# Design review: a nanobody against a bacterial DUF1108 family protein

The starting design is a 118-residue nanobody that sits across the strands of a bacterial DUF1108 family protein, with CDR2 reaching a neighboring helical surface. Every structure and every change in binding described here is computed, not measured.

Target sequence: MYYKTDDVCQKIINVDGFDFRLRVKKRAYSVEIVVLDHEGNSIDGILVSDENDLYTALDILKQSIYEWIGY

Starting design: QVQLVEYGGGSVQAGGYLRLSCVASGSISNFKRMGWYRQAPGKERELVASISSRGITYYADSVKGRFTISRDNAKNTVYLQMNSLKPEDTAVYYCAAFEFGYSERDYWGQGTQVTVSS

In silico complex, binder last:
């Protein structure tokens, strides 16, 4: 079981002038990365096996942010 | 509660192809992302491919250009077309679906074996 409060990091990221919340949650053998709007609603997320995939995961979620904005 | 069932696994020679299907017992429109993971004996489970509700895809480097993920919301199904299969693709393949909401609920299938012989 993965505990949210102790293993969760959040920060504000700015994409094209808009603020989004990035939530990174460590699980036993994986990392969950979620992008949320300013109201806390999830836009997209991805579960990857380890931190080596983090940059690729962030690039994918940025594409989801651009789609959400309306490009 | 949604259940996921994988179909299409089996044995094939190197260079062959297989198409996996993941059929959900309910609507998949509420999931933010669905994906395929695999686990070979003695290895950790790894993400192979995923597709968001808006069609944004991800592929692991080891499968880029060979595997294609797609979804059919009307059939509540996600597909993985696997071409140019290699022995290192041998694994149990799992379908997963994620709401990424307030709840921690993830949905996982029971897995389907893919075996690629040289």
């Amino acid at each position: 079981m993965y505990y949210k409060t102790d293993d969760v990091c959040q920060k504000i990221i700015n994409v094209d002038g808009f603020d989004f919340r990035l939530r990174v949650k460590k699980r036993a053998y994986s990392v969950e990365i979620v992008v949320l709007d300013h109201e806390g609603n999830s836009i997209d997320g991805i579960l990857v096996s380890d931190e080596n995939d983090l940059y690729t995961a962030l690039d994918i979620l940025k594409q989801s942010i651009y789609e959400w904005i309306g490009y | 509660q949604v259940q996921l069932v994988e179909y299409g696994g089996g044995s094939v020679q190197a260079g062959g192809y297989l198409r996996l299907s993941c059929v959900a017992s309910g609507s998949i429109s509420n999931f933010k992302r669905m994906g395929w993971y695999r686990q070979a004996p003695g290895k950790e489970r790894e993400l192979v491919a995923s597709i968001s509700s808006r069609g944004i895809t991800y592929y692991a480097d080891s499968v880029k250009g060979r595997f294609t993920i797609s979804r059919d919301n009307a059939k509540n199904t996600v597909y993985l077309q696997m071409n140019s299969l290699k022995p290192e693709d041998t694994a149990v393949y799992y379908c997963a679906a994620f709401e990424f909401g307030y709840s921690e609920r993830d949905y996982w299938g029971q897995g389907t074996q893919v075996t690629v012989s040289s």

Numbering is sequential along each chain and follows no antibody scheme. The binder's Y37, F98 and W108 gather around target L47, while its R33, L47, Y58 and F100 lie against target I46. Salt bridges join binder R33 to target D44 and binder D106 to target R27. In CDR2, R54, I56 and Y58 meet the target's helical residues.

## S52L and D106N

Binder S52 in CDR2 only grazes target D44, while D106 in CDR3 pairs with target R27. The mutant is predicted to bind far worse than the starting design, which remains the running best.

No reliable pose emerges, so the new contacts are unknown. Asparagine removes the charge that suited the arginine, and leucine puts a greasy group near an aspartate; either could contribute.

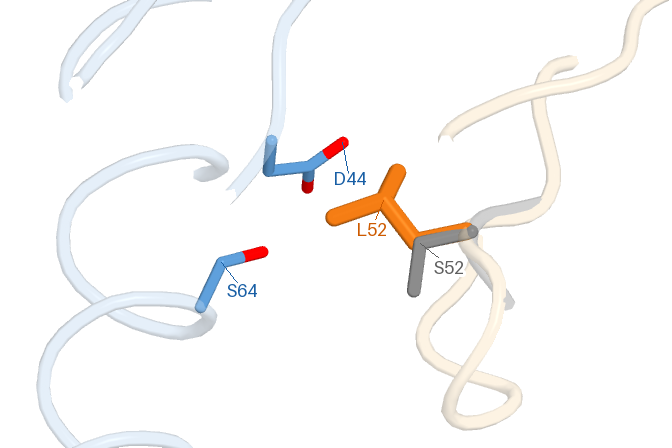
S52L near target D44 and S64, with the mutant laid onto the earlier pose, the old side chain in gray, the new in orange and target residues in blue. Only one of the repeated predictions is pictured each time, with dashes for its possible hydrogen bonds; a bond that most other predictions lack is treated as absent in the text.

## F98R and G101D

In CDR3, F98 rests on target L47 and G101 brushes target R23. The calculation strongly disfavors this pair, and it is dropped.

The mutant cannot be placed with confidence. Arginine plausibly spoils a hydrophobic contact, while replacing glycine may restrict the loop's shape.

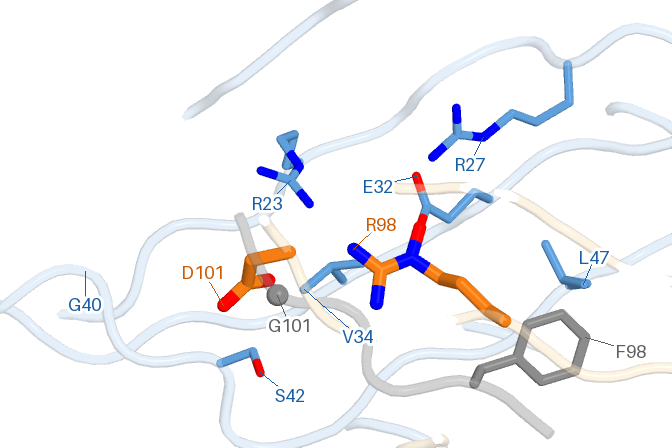
F98R and G101D, with target residues including R23, R27 and L47.

## T57I and Y102P

Binder T57 in CDR2 makes glancing contact with target I60, and Y102 in CDR3 has no consistent target partner. This mutant is predicted to bind better and becomes the running best.

The contacts do not explain the gain: I57 still only skims target I60, and P102 finds no steady partner. Proline might stiffen CDR3 usefully, but neither mutation is tested alone.

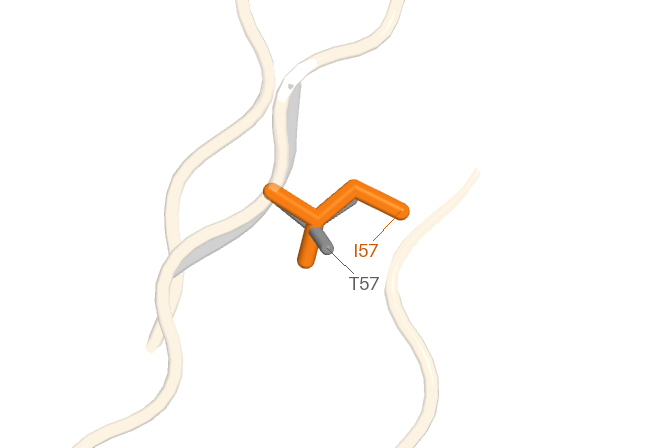
T57I, with no target residue near enough to be drawn.

## R33V and D106E

R33 in CDR1 forms a salt bridge with target D44, hydrogen-bonds to the target backbone at G45 and leans on target I46. Binder D106 pairs with target R27. Predicted binding is about unchanged, so neither mutation is kept.

V33 lies against target I46 and L47, and E106 preserves the salt bridge. The pose shifts: binder Y37 trades its hydrogen bond to the backbone of target L47 for contacts with target Y29 and S30, while binder K32 and R45 lose their hydrogen bonds to target S42 and S49. Gains and losses appear to balance.

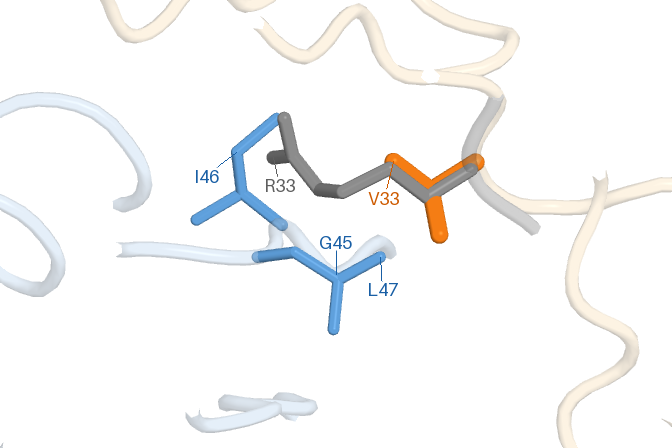
R33V beside target G45, I46 and L47, with the old binder laid onto the new pose.

## N30G, R33V and I56S

Binder N30 in CDR1 has no lasting target contact, R33 engages target D44, G45 and I46, and binder I56 rests against target Q63 and S64. The calculation favors the mutant, and all three mutations join the running best.

V33 again meets target I46 and L47, with a shift that brings binder Y37 to target Y29 and S30. G30 has no steady partner, but S56 now hydrogen-bonds to target D44. A reasonable inference is that serine gives this carboxylate a partner once the arginine is gone, although a backbone effect from glycine is also possible.

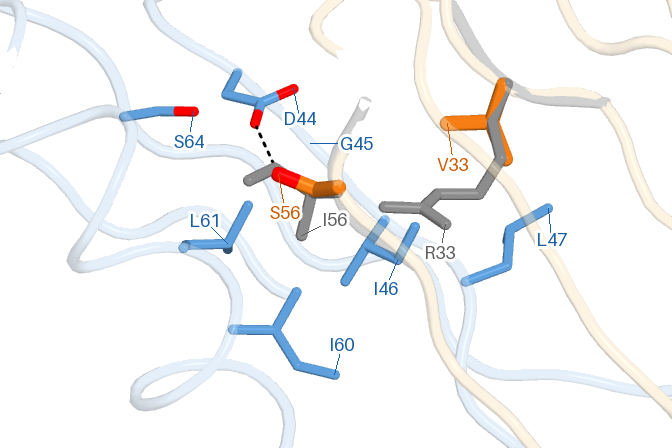
R33V and I56S with target residues including D44, I46, L47 and S64, the old binder laid onto the new pose.

## V33F, S50M and S52D

In the running best, V33 contacts target I46 and L47. Binder S50 touches target L47 and hydrogen-bonds to its backbone, and binder S52 now hydrogen-bonds to target D44. Predicted binding is far worse with these mutations, which are discarded.

F33 and M50 still pack against the strand, but M50 makes no backbone hydrogen bond. D52 puts a negative charge beside target D44, and binder S56 loses its bond there. Repulsion and lost hydrogen bonds probably outweigh the new salt bridges from binder K32 and R54 to that aspartate.

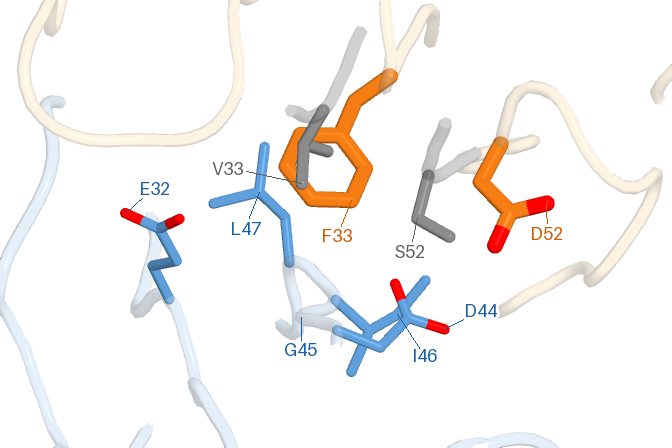
V33F and S52D, with target E32, D44, G45, I46 and L47.

## S52T and D106P

Binder S52 offers its hydroxyl to target D44, and binder D106 its charge to target R27. The mutant is heavily disfavored by the calculation, leaving the running best unchanged.

T52 presses against target D44 and I46 without the hydrogen bond, despite keeping a hydroxyl. P106 hardly reaches target R27. New bonds from the CDR3 backbone to target K25 and R27 apparently cannot replace the lost polar interactions.

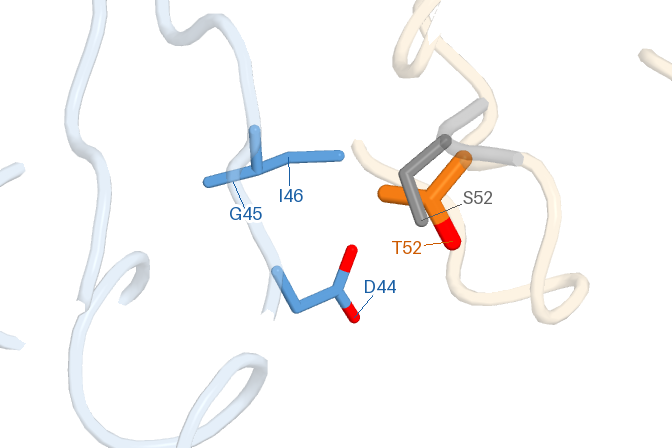
S52T next to target D44, G45 and I46.

## S56I and I57T

Both mutations restore starting residues. Binder S56 hydrogen-bonds to target D44, while I57 lightly touches target I46 and I60. The reversion is predicted to bind worse, so S56 and I57 stay.

I56 contacts target I60 and Q63 instead of D44, T57 remains marginal, and binder Y58 loses contact with target T56. The result supports S56 and I57 as a pair, with the missing hydrogen bond a likely part of the cost.

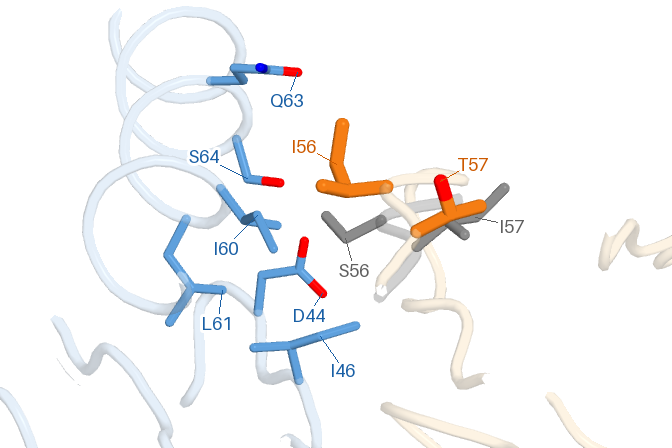
S56I and I57T among target residues including D44, I46, I60 and Q63.

## S52T, R54L and Y58E

Binder S52 bonds to target D44, and R54 touches that aspartate while forming a salt bridge with target E67. Binder Y58 nestles among target V48, D53, T56 and I60, hydrogen-bonding to target S49 and D53. This combination is predicted to bind far worse and is set aside.

There is no trustworthy pose to inspect. Leucine cannot keep the salt bridge, and glutamate would replace a well-packed ring with a negative charge near target D53, so several losses may add up.

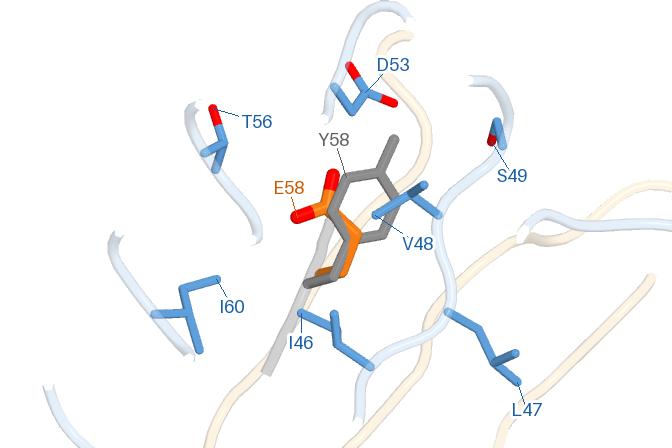
Y58E with target residues including V48, S49, D53, T56 and I60.

## V33R, S56I and I57T

Here three positions return to their starting residues. Binder V33 lies on target I46 and L47, S56 bonds to target D44, and I57 grazes target I46 and I60. The calculation disfavors the mutant, and the running best holds.

The pose shifts back toward the starting contacts. R33 regains target D44 and G45, I56 meets target Q63 and E67, T57 skims target I60, and binder Y37 leaves target Y29 and S30. The arginine's salt bridge seems not to make up for the arrangement it displaces.

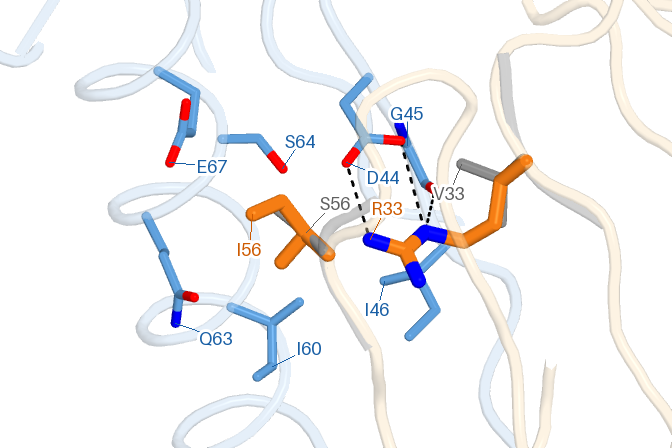
V33R and S56I with target residues including D44, G45, Q63 and E67, the old binder laid onto the new pose.

## K32R, S50N and F100M

Binder K32 just reaches target S42, S50 bonds to the backbone of target L47, and F100 covers target E32, V34 and G45. The calculation finds little to choose between this mutant and the running best, which is retained.

R32 hydrogen-bonds to target S42. N50 keeps the backbone bond and adds contact with target I46, while M100 holds target E32 and G45 but loses V34. These positions seem to tolerate similar chemistry, though opposing effects could be canceling.

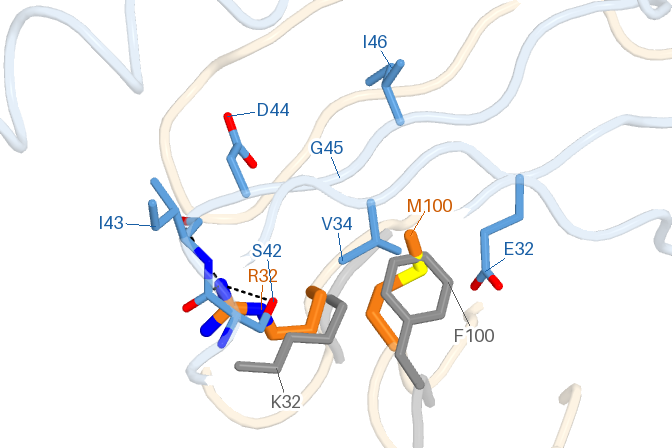
F100M and K32R, with target residues including E32, V34, S42 and G45.

## S52I and E99A

Binder S52 hydrogen-bonds to target D44, whereas E99 in CDR3 has only slight contact with target R27. The mutant is predicted to bind much worse and is not carried forward.

I52 rests on target I46, and A99 has no steady contact. Binder R54 and S56 both lose their hold on target D44, and binder Y58 loses target I60. This suggests that a branched hydrophobic residue at position 52 unsettles its CDR2 neighbors, though E99A may share the blame.

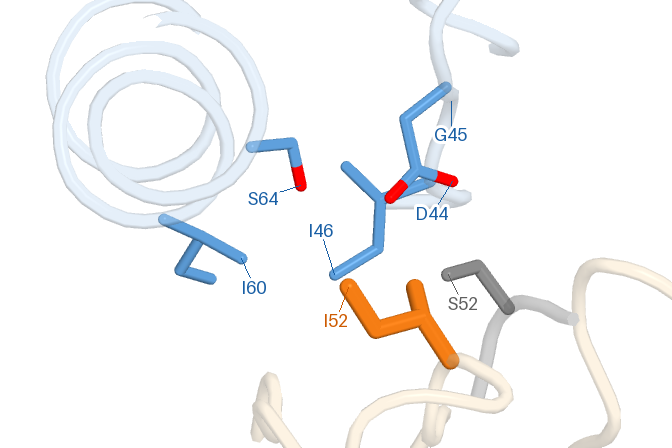
S52I near target residues including D44, I46 and I60.

## S50N and Y58D

Binder S50 bonds to the backbone of target L47, and Y58 spans target V48, S49, D53, T56 and I60. Binding is predicted to be worse, and the pair is rejected.

N50 again preserves the backbone bond, but D58 touches only target I60. Because S50N also appears in a mutant with little predicted change, losing the tyrosine's packing and hydrogen bonds is the likelier cause.

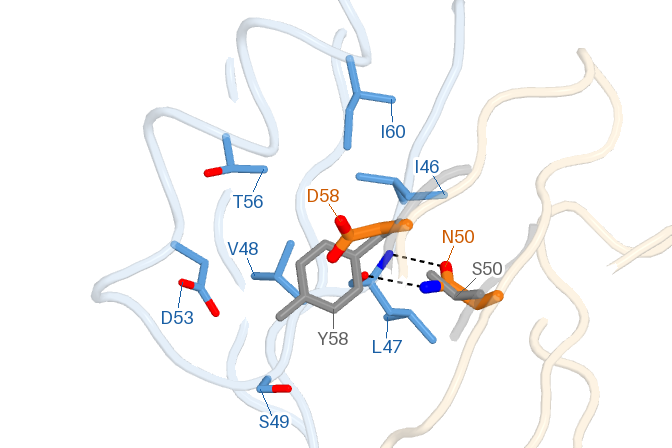
Y58D and S50N with target residues including L47, S49, D53 and I60.

## V33R and D106Y

Binder V33 sits against target I46 and L47, and D106 forms its salt bridge with target R27. The calculation disfavors this mutant by a wide margin, so the running best stands.

R33 recovers target D44, and the pose shifts, taking binder Y37 off target Y29 and S30. Y106 contacts target R27, E32 and L47 and hydrogen-bonds to that glutamate, but offers the arginine no countercharge. Both the shift and the lost charge pair may matter.

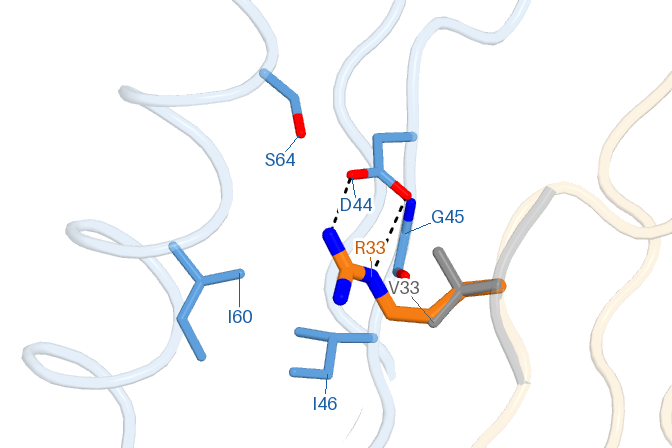
V33R with target residues including D44, G45 and I46, the old binder laid onto the new pose.

## S52R, Y58T and F98Q

Binder S52 bonds to target D44, Y58 links the target's strand, loop and helix, and F98 lies against target R27 and L47. With all three replaced, the design is predicted to bind far worse, and none is kept.

R52 forms a salt bridge with target D44, but binder S56 loses its bond there. T58 contacts only the strand, and Q98 retains only target L47. Binder D61 also comes close to the like charge of target D53. The new salt bridge probably cannot repay these changes, which include losing two aromatic rings.

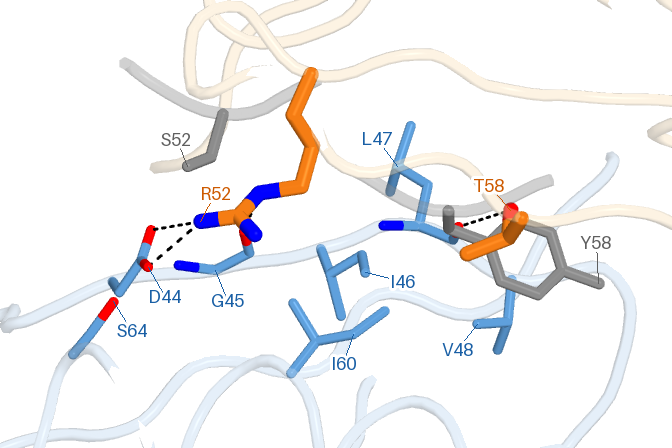
Y58T and S52R with target residues including D44, I46, V48 and I60.

## S52P and F100L

Binder S52 donates a hydrogen bond to target D44, and F100 spreads over target E32, V34 and G45. The mutant is strongly disfavored by the calculation and is not adopted.

P52 touches target I46 but cannot donate that bond, and binder R54 and S56 lose target D44. L100 keeps target V34 and gains a backbone hydrogen bond to target R23. A disrupted CDR2 and reduced CDR3 packing are both plausible causes.

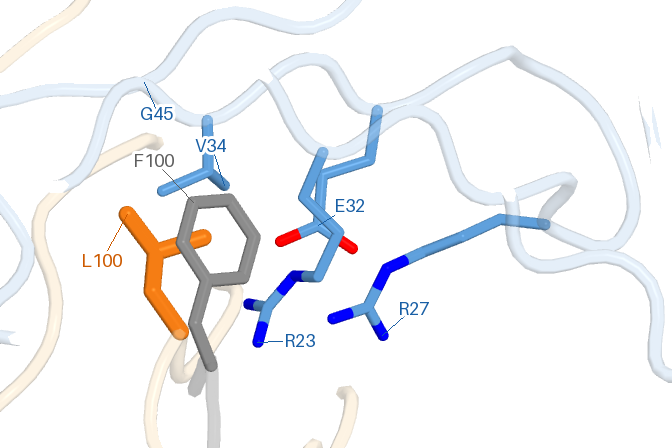
F100L with target R23, R27, E32, V34 and G45.

## The design with N30G, R33V, I56S, T57I and Y102P

The best design overall carries these five mutations. It is predicted to bind far better than the starting design, and its interface is modeled with confidence.

Final design: QVQLVEYGGGSVQAGGYLRLSCVASGSISGFKVMGWYRQAPGKERELVASISSRGSIYYADSVKGRFTISRDNAKNTVYLQMNSLKPEDTAVYYCAAFEFGPSERDYWGQGTQVTVSS

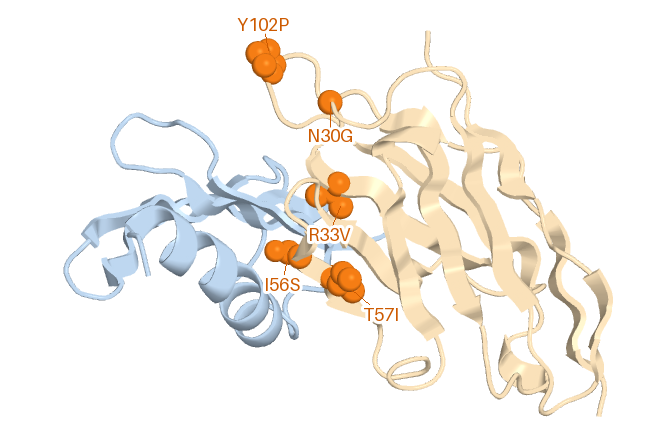
The whole final complex, with the target pale blue, the binder pale orange and side chains that differ from the start as orange spheres.

## What this target wants from a binder

The predictions favor hydrophobic cover over target I46 and L47, with small hydrogen-bond donors beside target D44. Binder V33 and F98 supply the cover, S52 and S56 the donors, and a small polar residue at binder position 50 bonds to the strand's backbone. Valine at 33 is favored in company with G30 and S56, in a pose where the framework's Y37, R45 and W108 meet target Y29.

Around this center, the calculation prefers tyrosine at binder position 58, for both packing and hydrogen bonds, and phenylalanine or perhaps methionine at 100. Complementary charges line the edge: binder R54, E104 and D106 pair with target E67, K25 and R27, respectively, and glutamate appears acceptable at 106. Binder G30, I57 and P102 belong to favored mutants, but their contacts do not show why.

The predictions argue against replacing binder S52, removing the acid at 106, or giving up the rings at 58 and 98. Every mutant doing so is disfavored, although each carries other mutations too, so these cautions rest on recurring patterns and not on isolated tests.